Mutating a minibinder against RelE/StbE

The target is a bacterial mRNA interferase of the RelE/StbE family. Its sequence is: MAERKRLDFSISFRRAYQQLPAEIQAKVDKQLRLFKNNPGHPSLKIHPIRGTDGIWEAYVDIHYRFTFEIHKDWYLFRMVGTHDILKKEARR

The binding site takes in the target's loop residues Asn38 to Gly40 and much of Lys45 to Gly54, along with Trp56, Ile70 and Tyr75 on its strands.

The starting binder has 63 residues: QFETDPEGKEHLAKSIELAIDGPWDGEELRLAVEFYEQPFSVNLKKSPRLGKLIEQLKAKAAQ

Computed backbone of the complex, before any changes:
């Protein structure tokens, strides 16, 4: 029985990803692979973003994060970047 | 192992507390409960603190 949710990426996420340094892109790729296999992997450090309605944050490294939504059958990856992305997500 | 990582355990507790204290309701809370109970089930069972937190989250989701 397949329980794995689909991964989908917003235009904002794709645009931000393209602007990341290649080294950071590689780290994001690794974290997305871990997420796909097991969102509970400890290096992901997943948690809700304070003050938002259903937006979650995952760790890429000390300076970089990505954000996502959980839906019944899929995940929407919303944005990736530095701590500044948290300020934008907090308005939701 | 993940369950032997004190930093990871504390992070999980804080993560659940954020969901309990946040503005989430209805479907998003139910999805959060499902999300925590699948990949983190072992951690929840082995920690009275985490177990209590997930029950609080479930109670909020049932409103």

All structures and binding effects here are predicted by computation, not measured in a laboratory. Every mutation is made in the binder, and each design is compared with the best so far, called the working design.

Leu18 in helix 1 rests on the target's His47, Pro48 and Arg50, and Ala32 in helix 2 on its Trp56. Does lysine in place of Leu18, with arginine in place of Ala32, enhance binding? No, predicted binding falls sharply, and no reliable bound arrangement emerges. Long, charged side chains probably suit these packing contacts poorly, though either mutation could be responsible.

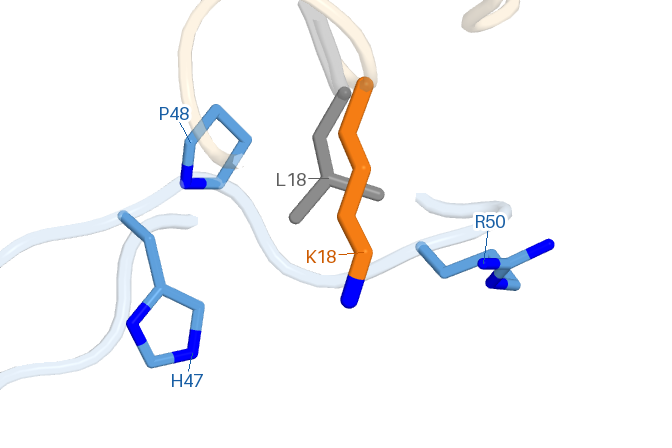
Lysine (orange) in place of Leu18 (gray), laid onto the earlier design's pose, with the target's His47, Pro48 and Arg50 in blue. Throughout, dashed lines are the polar contacts of just the one model drawn; a bond that most other predictions lack is treated as absent in the text.

In helix 2, the binder's Pro39 makes no steady target contact, while Phe40 lies against the target's Gly40. Would asparagine in place of Pro39, with tyrosine in place of Phe40, be expected to raise or lower binding? Raise it greatly, by prediction, and this becomes the working design. Asn39 touches the target's Pro39, and Tyr40 keeps the old ring's contact. Removing proline may steady the helix, but this design cannot separate the two mutations.

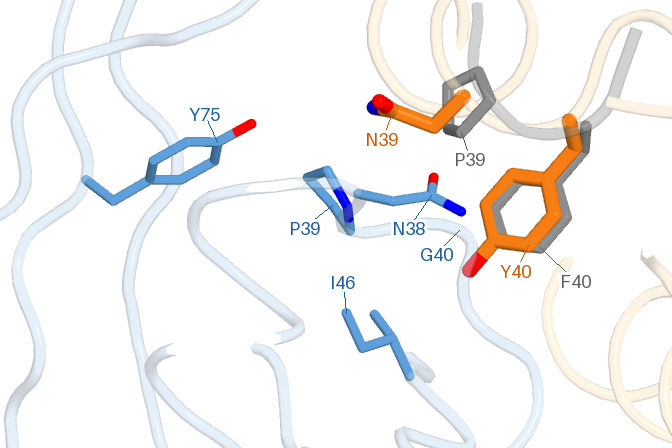
Asparagine and tyrosine in place of the binder's Pro39 and Phe40, near the target's Asn38, Pro39 and Gly40.

Ser15 in helix 1 hydrogen-bonds to the target's Ile46 backbone and touches its His47. Phe35 in helix 2 nestles among the target's Pro39, Ile46, Trp56, Ile70 and Tyr75. Which way does affinity shift with asparagine in place of Ser15 and methionine in place of Phe35? Downward; predicted affinity drops steeply, leaving no dependable pose. The hydrogen bond, the aromatic packing or both may be disturbed.

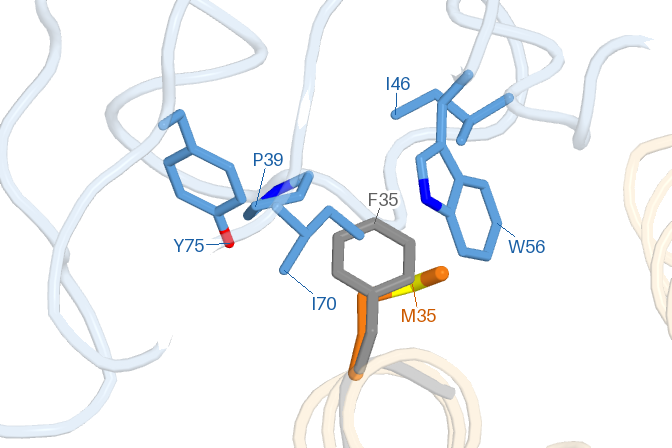
Methionine in place of Phe35, laid onto the earlier pose among the target's Pro39, Ile46, Trp56, Ile70 and Tyr75.

Asp5, in a binder loop, only grazes the target's Pro42. Is binding impaired by isoleucine in place of Asp5? Yes, severely in the prediction, and the binder cannot be placed with confidence. So faint a contact does not explain the loss.

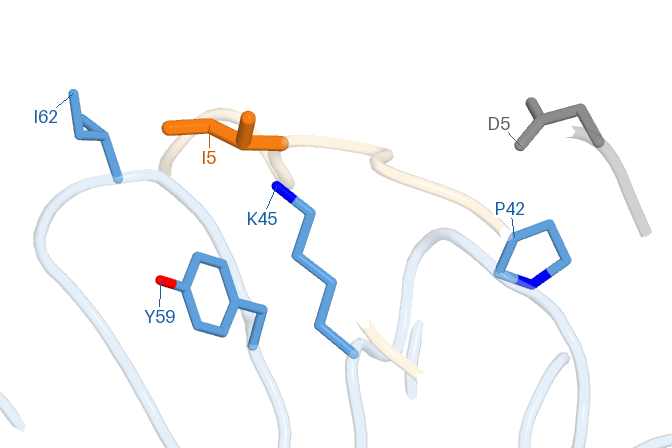
Isoleucine in place of Asp5, laid onto the earlier pose, with the target's Pro42, Lys45, Tyr59 and Ile62.

Glu28 in helix 2 touches the target's Gly54 and sits near its Asp53, another negative charge. Does histidine in place of Glu28 enhance binding? Yes, predicted binding improves, and the mutation is carried forward. His28 lies against the target's Asp53 and hydrogen-bonds to it. Trading repulsion for a polar partner probably helps, even though the binder's Asp25 now sits near that same aspartate.

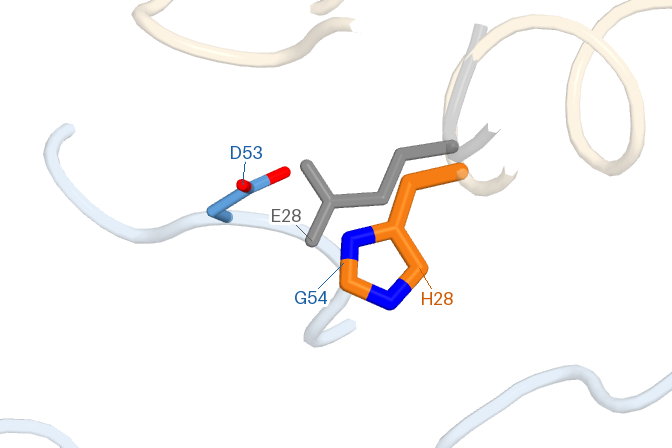
Histidine in place of Glu28, beside the target's Asp53 and Gly54.

Trp24, in the loop between helices 1 and 2, contacts the target's Pro48, Asp53, Gly54 and Trp56 and hydrogen-bonds to its Thr52 backbone. Would methionine in place of Trp24 raise or lower binding? It is expected to raise it, and Met24 joins the working design. It touches the same four residues, although the hydrogen bond goes and His28 leaves the target's Gly54. A flexible hydrophobic chain may fit this spot more easily than a bulky ring.

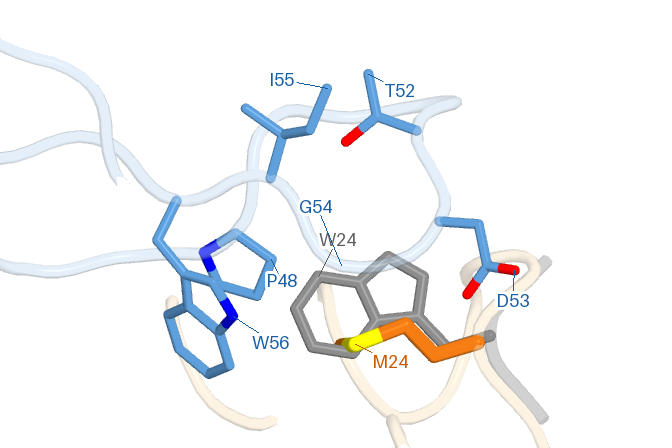
Methionine in place of Trp24, with the target's Pro48 and Thr52 to Trp56.

Tyr40 lies against the target's Gly40. In which direction does phenylalanine in place of Tyr40 shift affinity? Neither; predicted affinity is about the same, so tyrosine stays. The ring keeps its contact, though the binder's His11 loses touch with the target's His47. The hydroxyl seems dispensable, which points to position 39 as the source of the earlier gain.

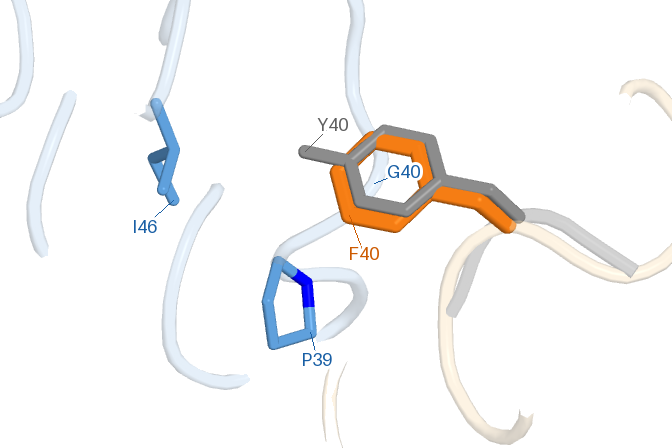
Phenylalanine in place of Tyr40, near the target's Pro39, Gly40 and Ile46.

Glu34 in helix 2 forms a salt bridge with the target's Lys5. Is binding impaired by aspartate in place of Glu34? No, predicted binding is preserved, and the working design stands. The shorter side chain has no lasting target contact, suggesting that the bridge adds little.

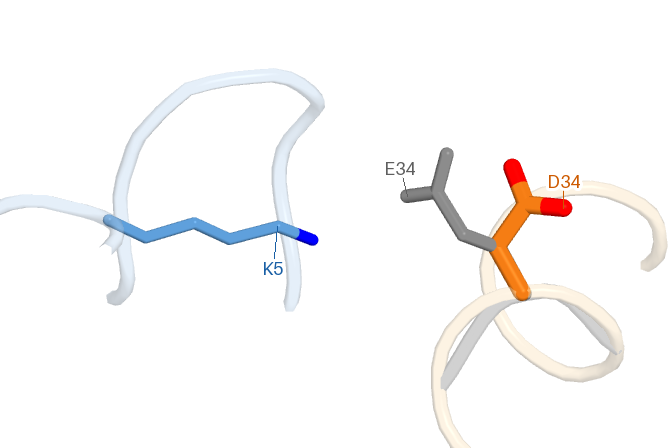
Aspartate in place of Glu34, with the target's Lys5.

Ser15 meets the target's Ile46 backbone and His47, and Ala32 meets its Trp56. Does methionine in place of Ser15, with valine in place of Ala32, enhance binding? No, modelled binding is far weaker, with no trustworthy pose. Both side chains grow and may crowd the interface, and methionine lacks serine's hydroxyl, but their separate effects are unknown.

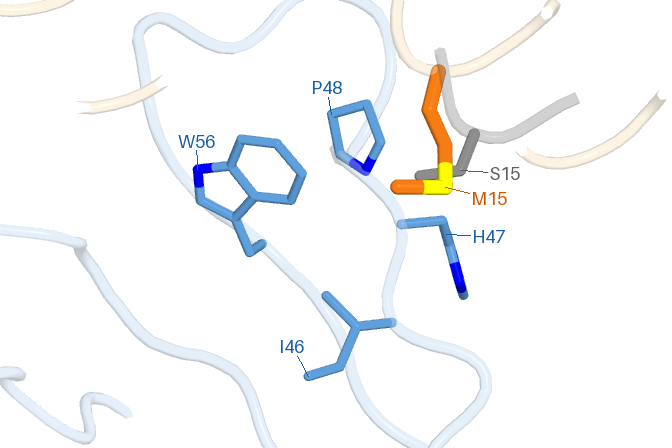
Methionine in place of Ser15, with the target's Ile46, His47, Pro48 and Trp56.

Ala32 sets only a methyl group against the target's Trp56. Would glutamate in place of Ala32 raise or lower binding? It is expected to lower it drastically, and no convincing complex forms. This lone mutation shows that the position is sensitive. Limited room beside the target's tryptophan would fit the results with arginine, valine and glutamate alike.

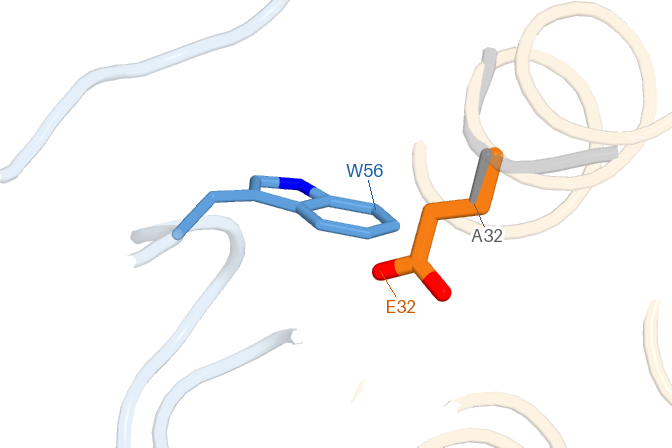
Glutamate in place of Ala32, beside the target's Trp56.

Ser15 bonds to the target's Ile46 backbone, while Phe35 occupies the hydrophobic patch around its Trp56. Which way does affinity move with threonine in place of Ser15 and valine in place of Phe35? Downward; computed affinity falls a long way, and the binder's placement is uncertain. Threonine keeps a hydroxyl but adds bulk, and valine is much smaller than phenylalanine, so either could spoil the fit.

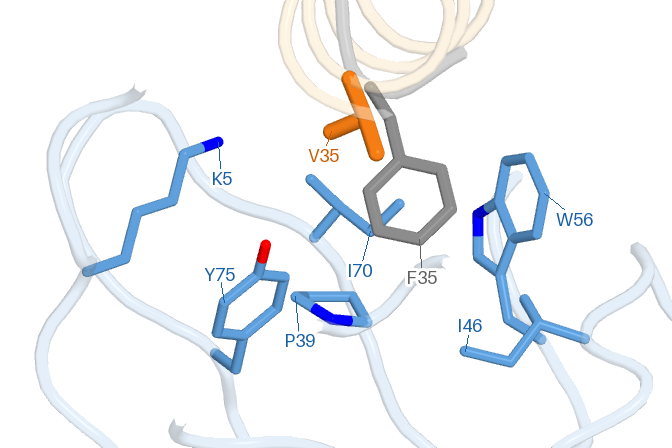
Valine in place of Phe35, laid onto the earlier pose, with the target's Ile46, Trp56, Ile70 and Tyr75.

His28 touches and hydrogen-bonds to the target's Asp53. Is binding impaired by lysine in place of His28? No, it is predicted to hold about level, and histidine stays. Lys28 forms a salt bridge with that aspartate and bonds to its backbone, and the binder's Asp25 no longer sits close to it. Since histidine and lysine fare alike, removing glutamate's repulsion may matter more than adding a positive charge.

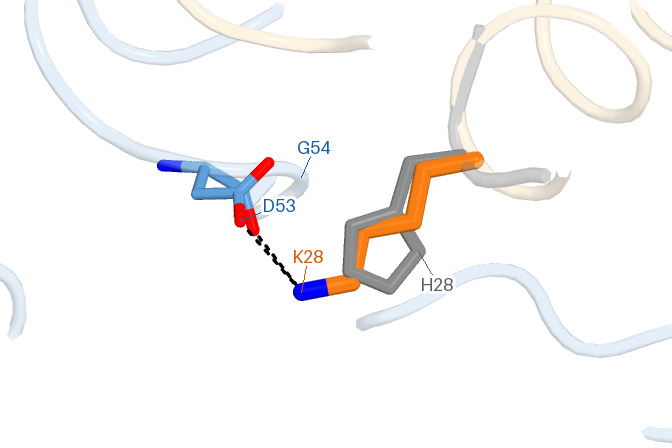
Lysine in place of His28, beside the target's Asp53 and Gly54.

The binder's Asn39 rests on the target's Pro39. Does valine in place of Asn39 enhance binding? No, predicted binding is essentially unaltered, and asparagine is kept. Valine makes the same contact, supporting the idea that the earlier benefit comes from taking proline out of the helix.

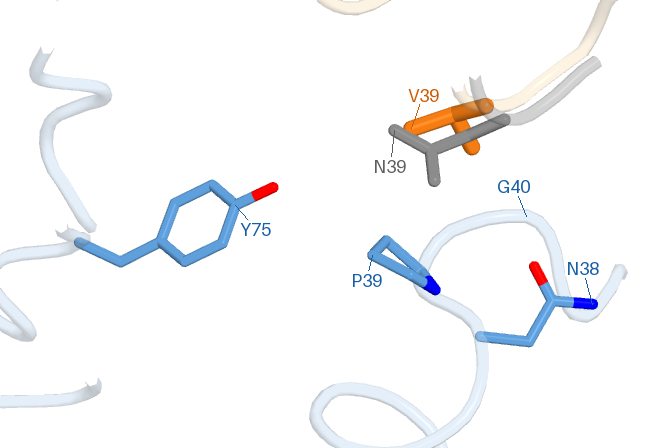
Valine in place of Asn39, near the target's Asn38, Pro39, Gly40 and Tyr75.

In the working design, loop residue Pro23 touches the target's Gly51 and Thr52, and Leu31 in helix 2 touches its Ile70, His71 and Lys72. Would asparagine in place of Pro23, with serine in place of Leu31, raise or lower binding? Lower it, according to the prediction. Asn23 only brushes the target, Ser31 has no steady contact, and Met24 and Glu34 lose the target's Trp56 and Lys5, respectively. New hydrogen bonds from Asp25 and His28 to the target's Asp53 apparently cannot offset the lost packing, though neither mutation can be singled out.

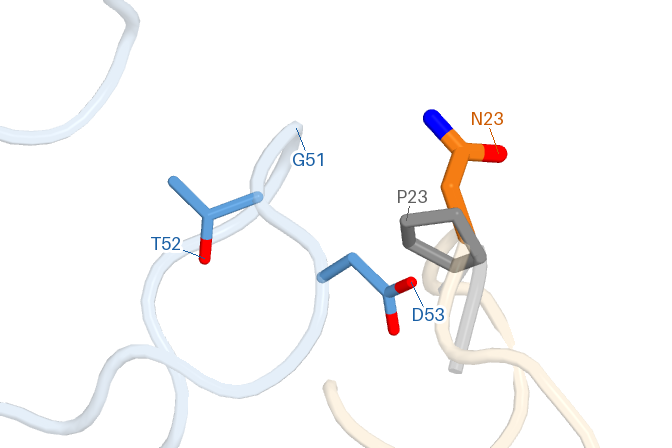
Asparagine in place of Pro23, with the target's Gly51, Thr52 and Asp53.

Ser15 lies against the target's His47 while bonding to its Ile46 backbone. In which direction does isoleucine in place of Ser15, on its own, shift affinity? Downward; predicted affinity drops heavily. Ile15 still touches the target's His47, but the hydrogen bond is gone. The binder's His11 and Leu18 both lose that histidine, and His11 also loses its bond to the target's Lys45 backbone. A small hydroxyl side chain probably lets helix 1 sit close, consistent with every design that replaces Ser15.

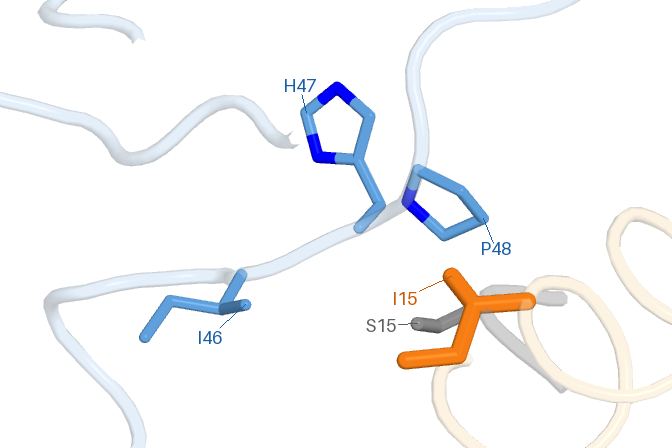
Isoleucine in place of Ser15, beside the target's Ile46, His47 and Pro48.

His11 in helix 1 touches the target's Lys45 and His47 and hydrogen-bonds to that lysine's backbone. Is binding impaired by tryptophan in place of His11? No, modelled binding is preserved, and histidine remains. Trp11 lacks the hydrogen bond but lies against the target's Lys45 and Ile46, while Pro23 gains contact with the target's Asp53. The new packing may compensate.

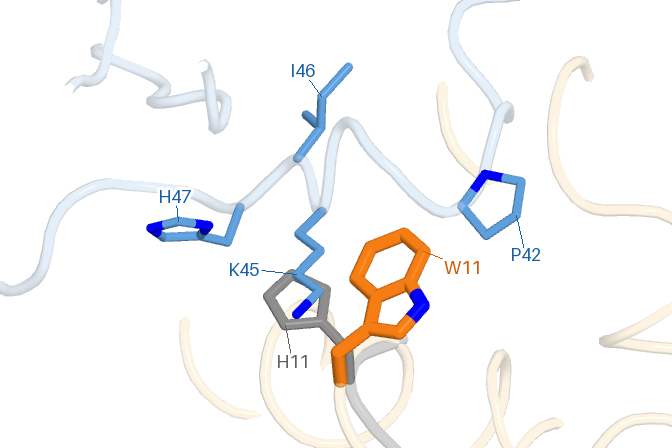
Tryptophan in place of His11, with the target's Pro42, Lys45, Ile46 and His47.

The best design overall carries Met24, His28, Asn39 and Tyr40. Its interface is confidently modelled, and it is predicted to bind far better than the start. Its sequence is: QFETDPEGKEHLAKSIELAIDGPMDGEHLRLAVEFYEQNYSVNLKKSPRLGKLIEQLKAKAAQ

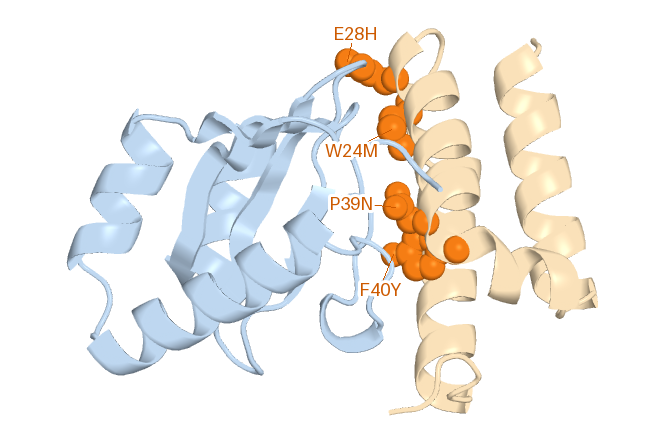
The final complex, with the target pale blue, the binder pale orange and the side chains that differ from the start as orange spheres.

Against this target, the predictions favor two small binder residues: serine at 15, bonding to the target's Ile46 backbone, and alanine at 32, against its Trp56. Around them they favor hydrophobic packing, with methionine preferred to tryptophan at 24. The binder's Leu18, Pro23, Leu31 and Phe35 also look worth keeping, although each is changed only alongside another mutation.

At binder position 28, facing the target's Asp53, histidine or lysine is preferred to glutamate. Positions 11, 34 and 40 tolerate the alternatives tried, and 39 accepts asparagine or valine. The predictions argue against larger side chains at 15 or 32, isoleucine in place of Asp5 and, by inference, proline at 39 in helix 2.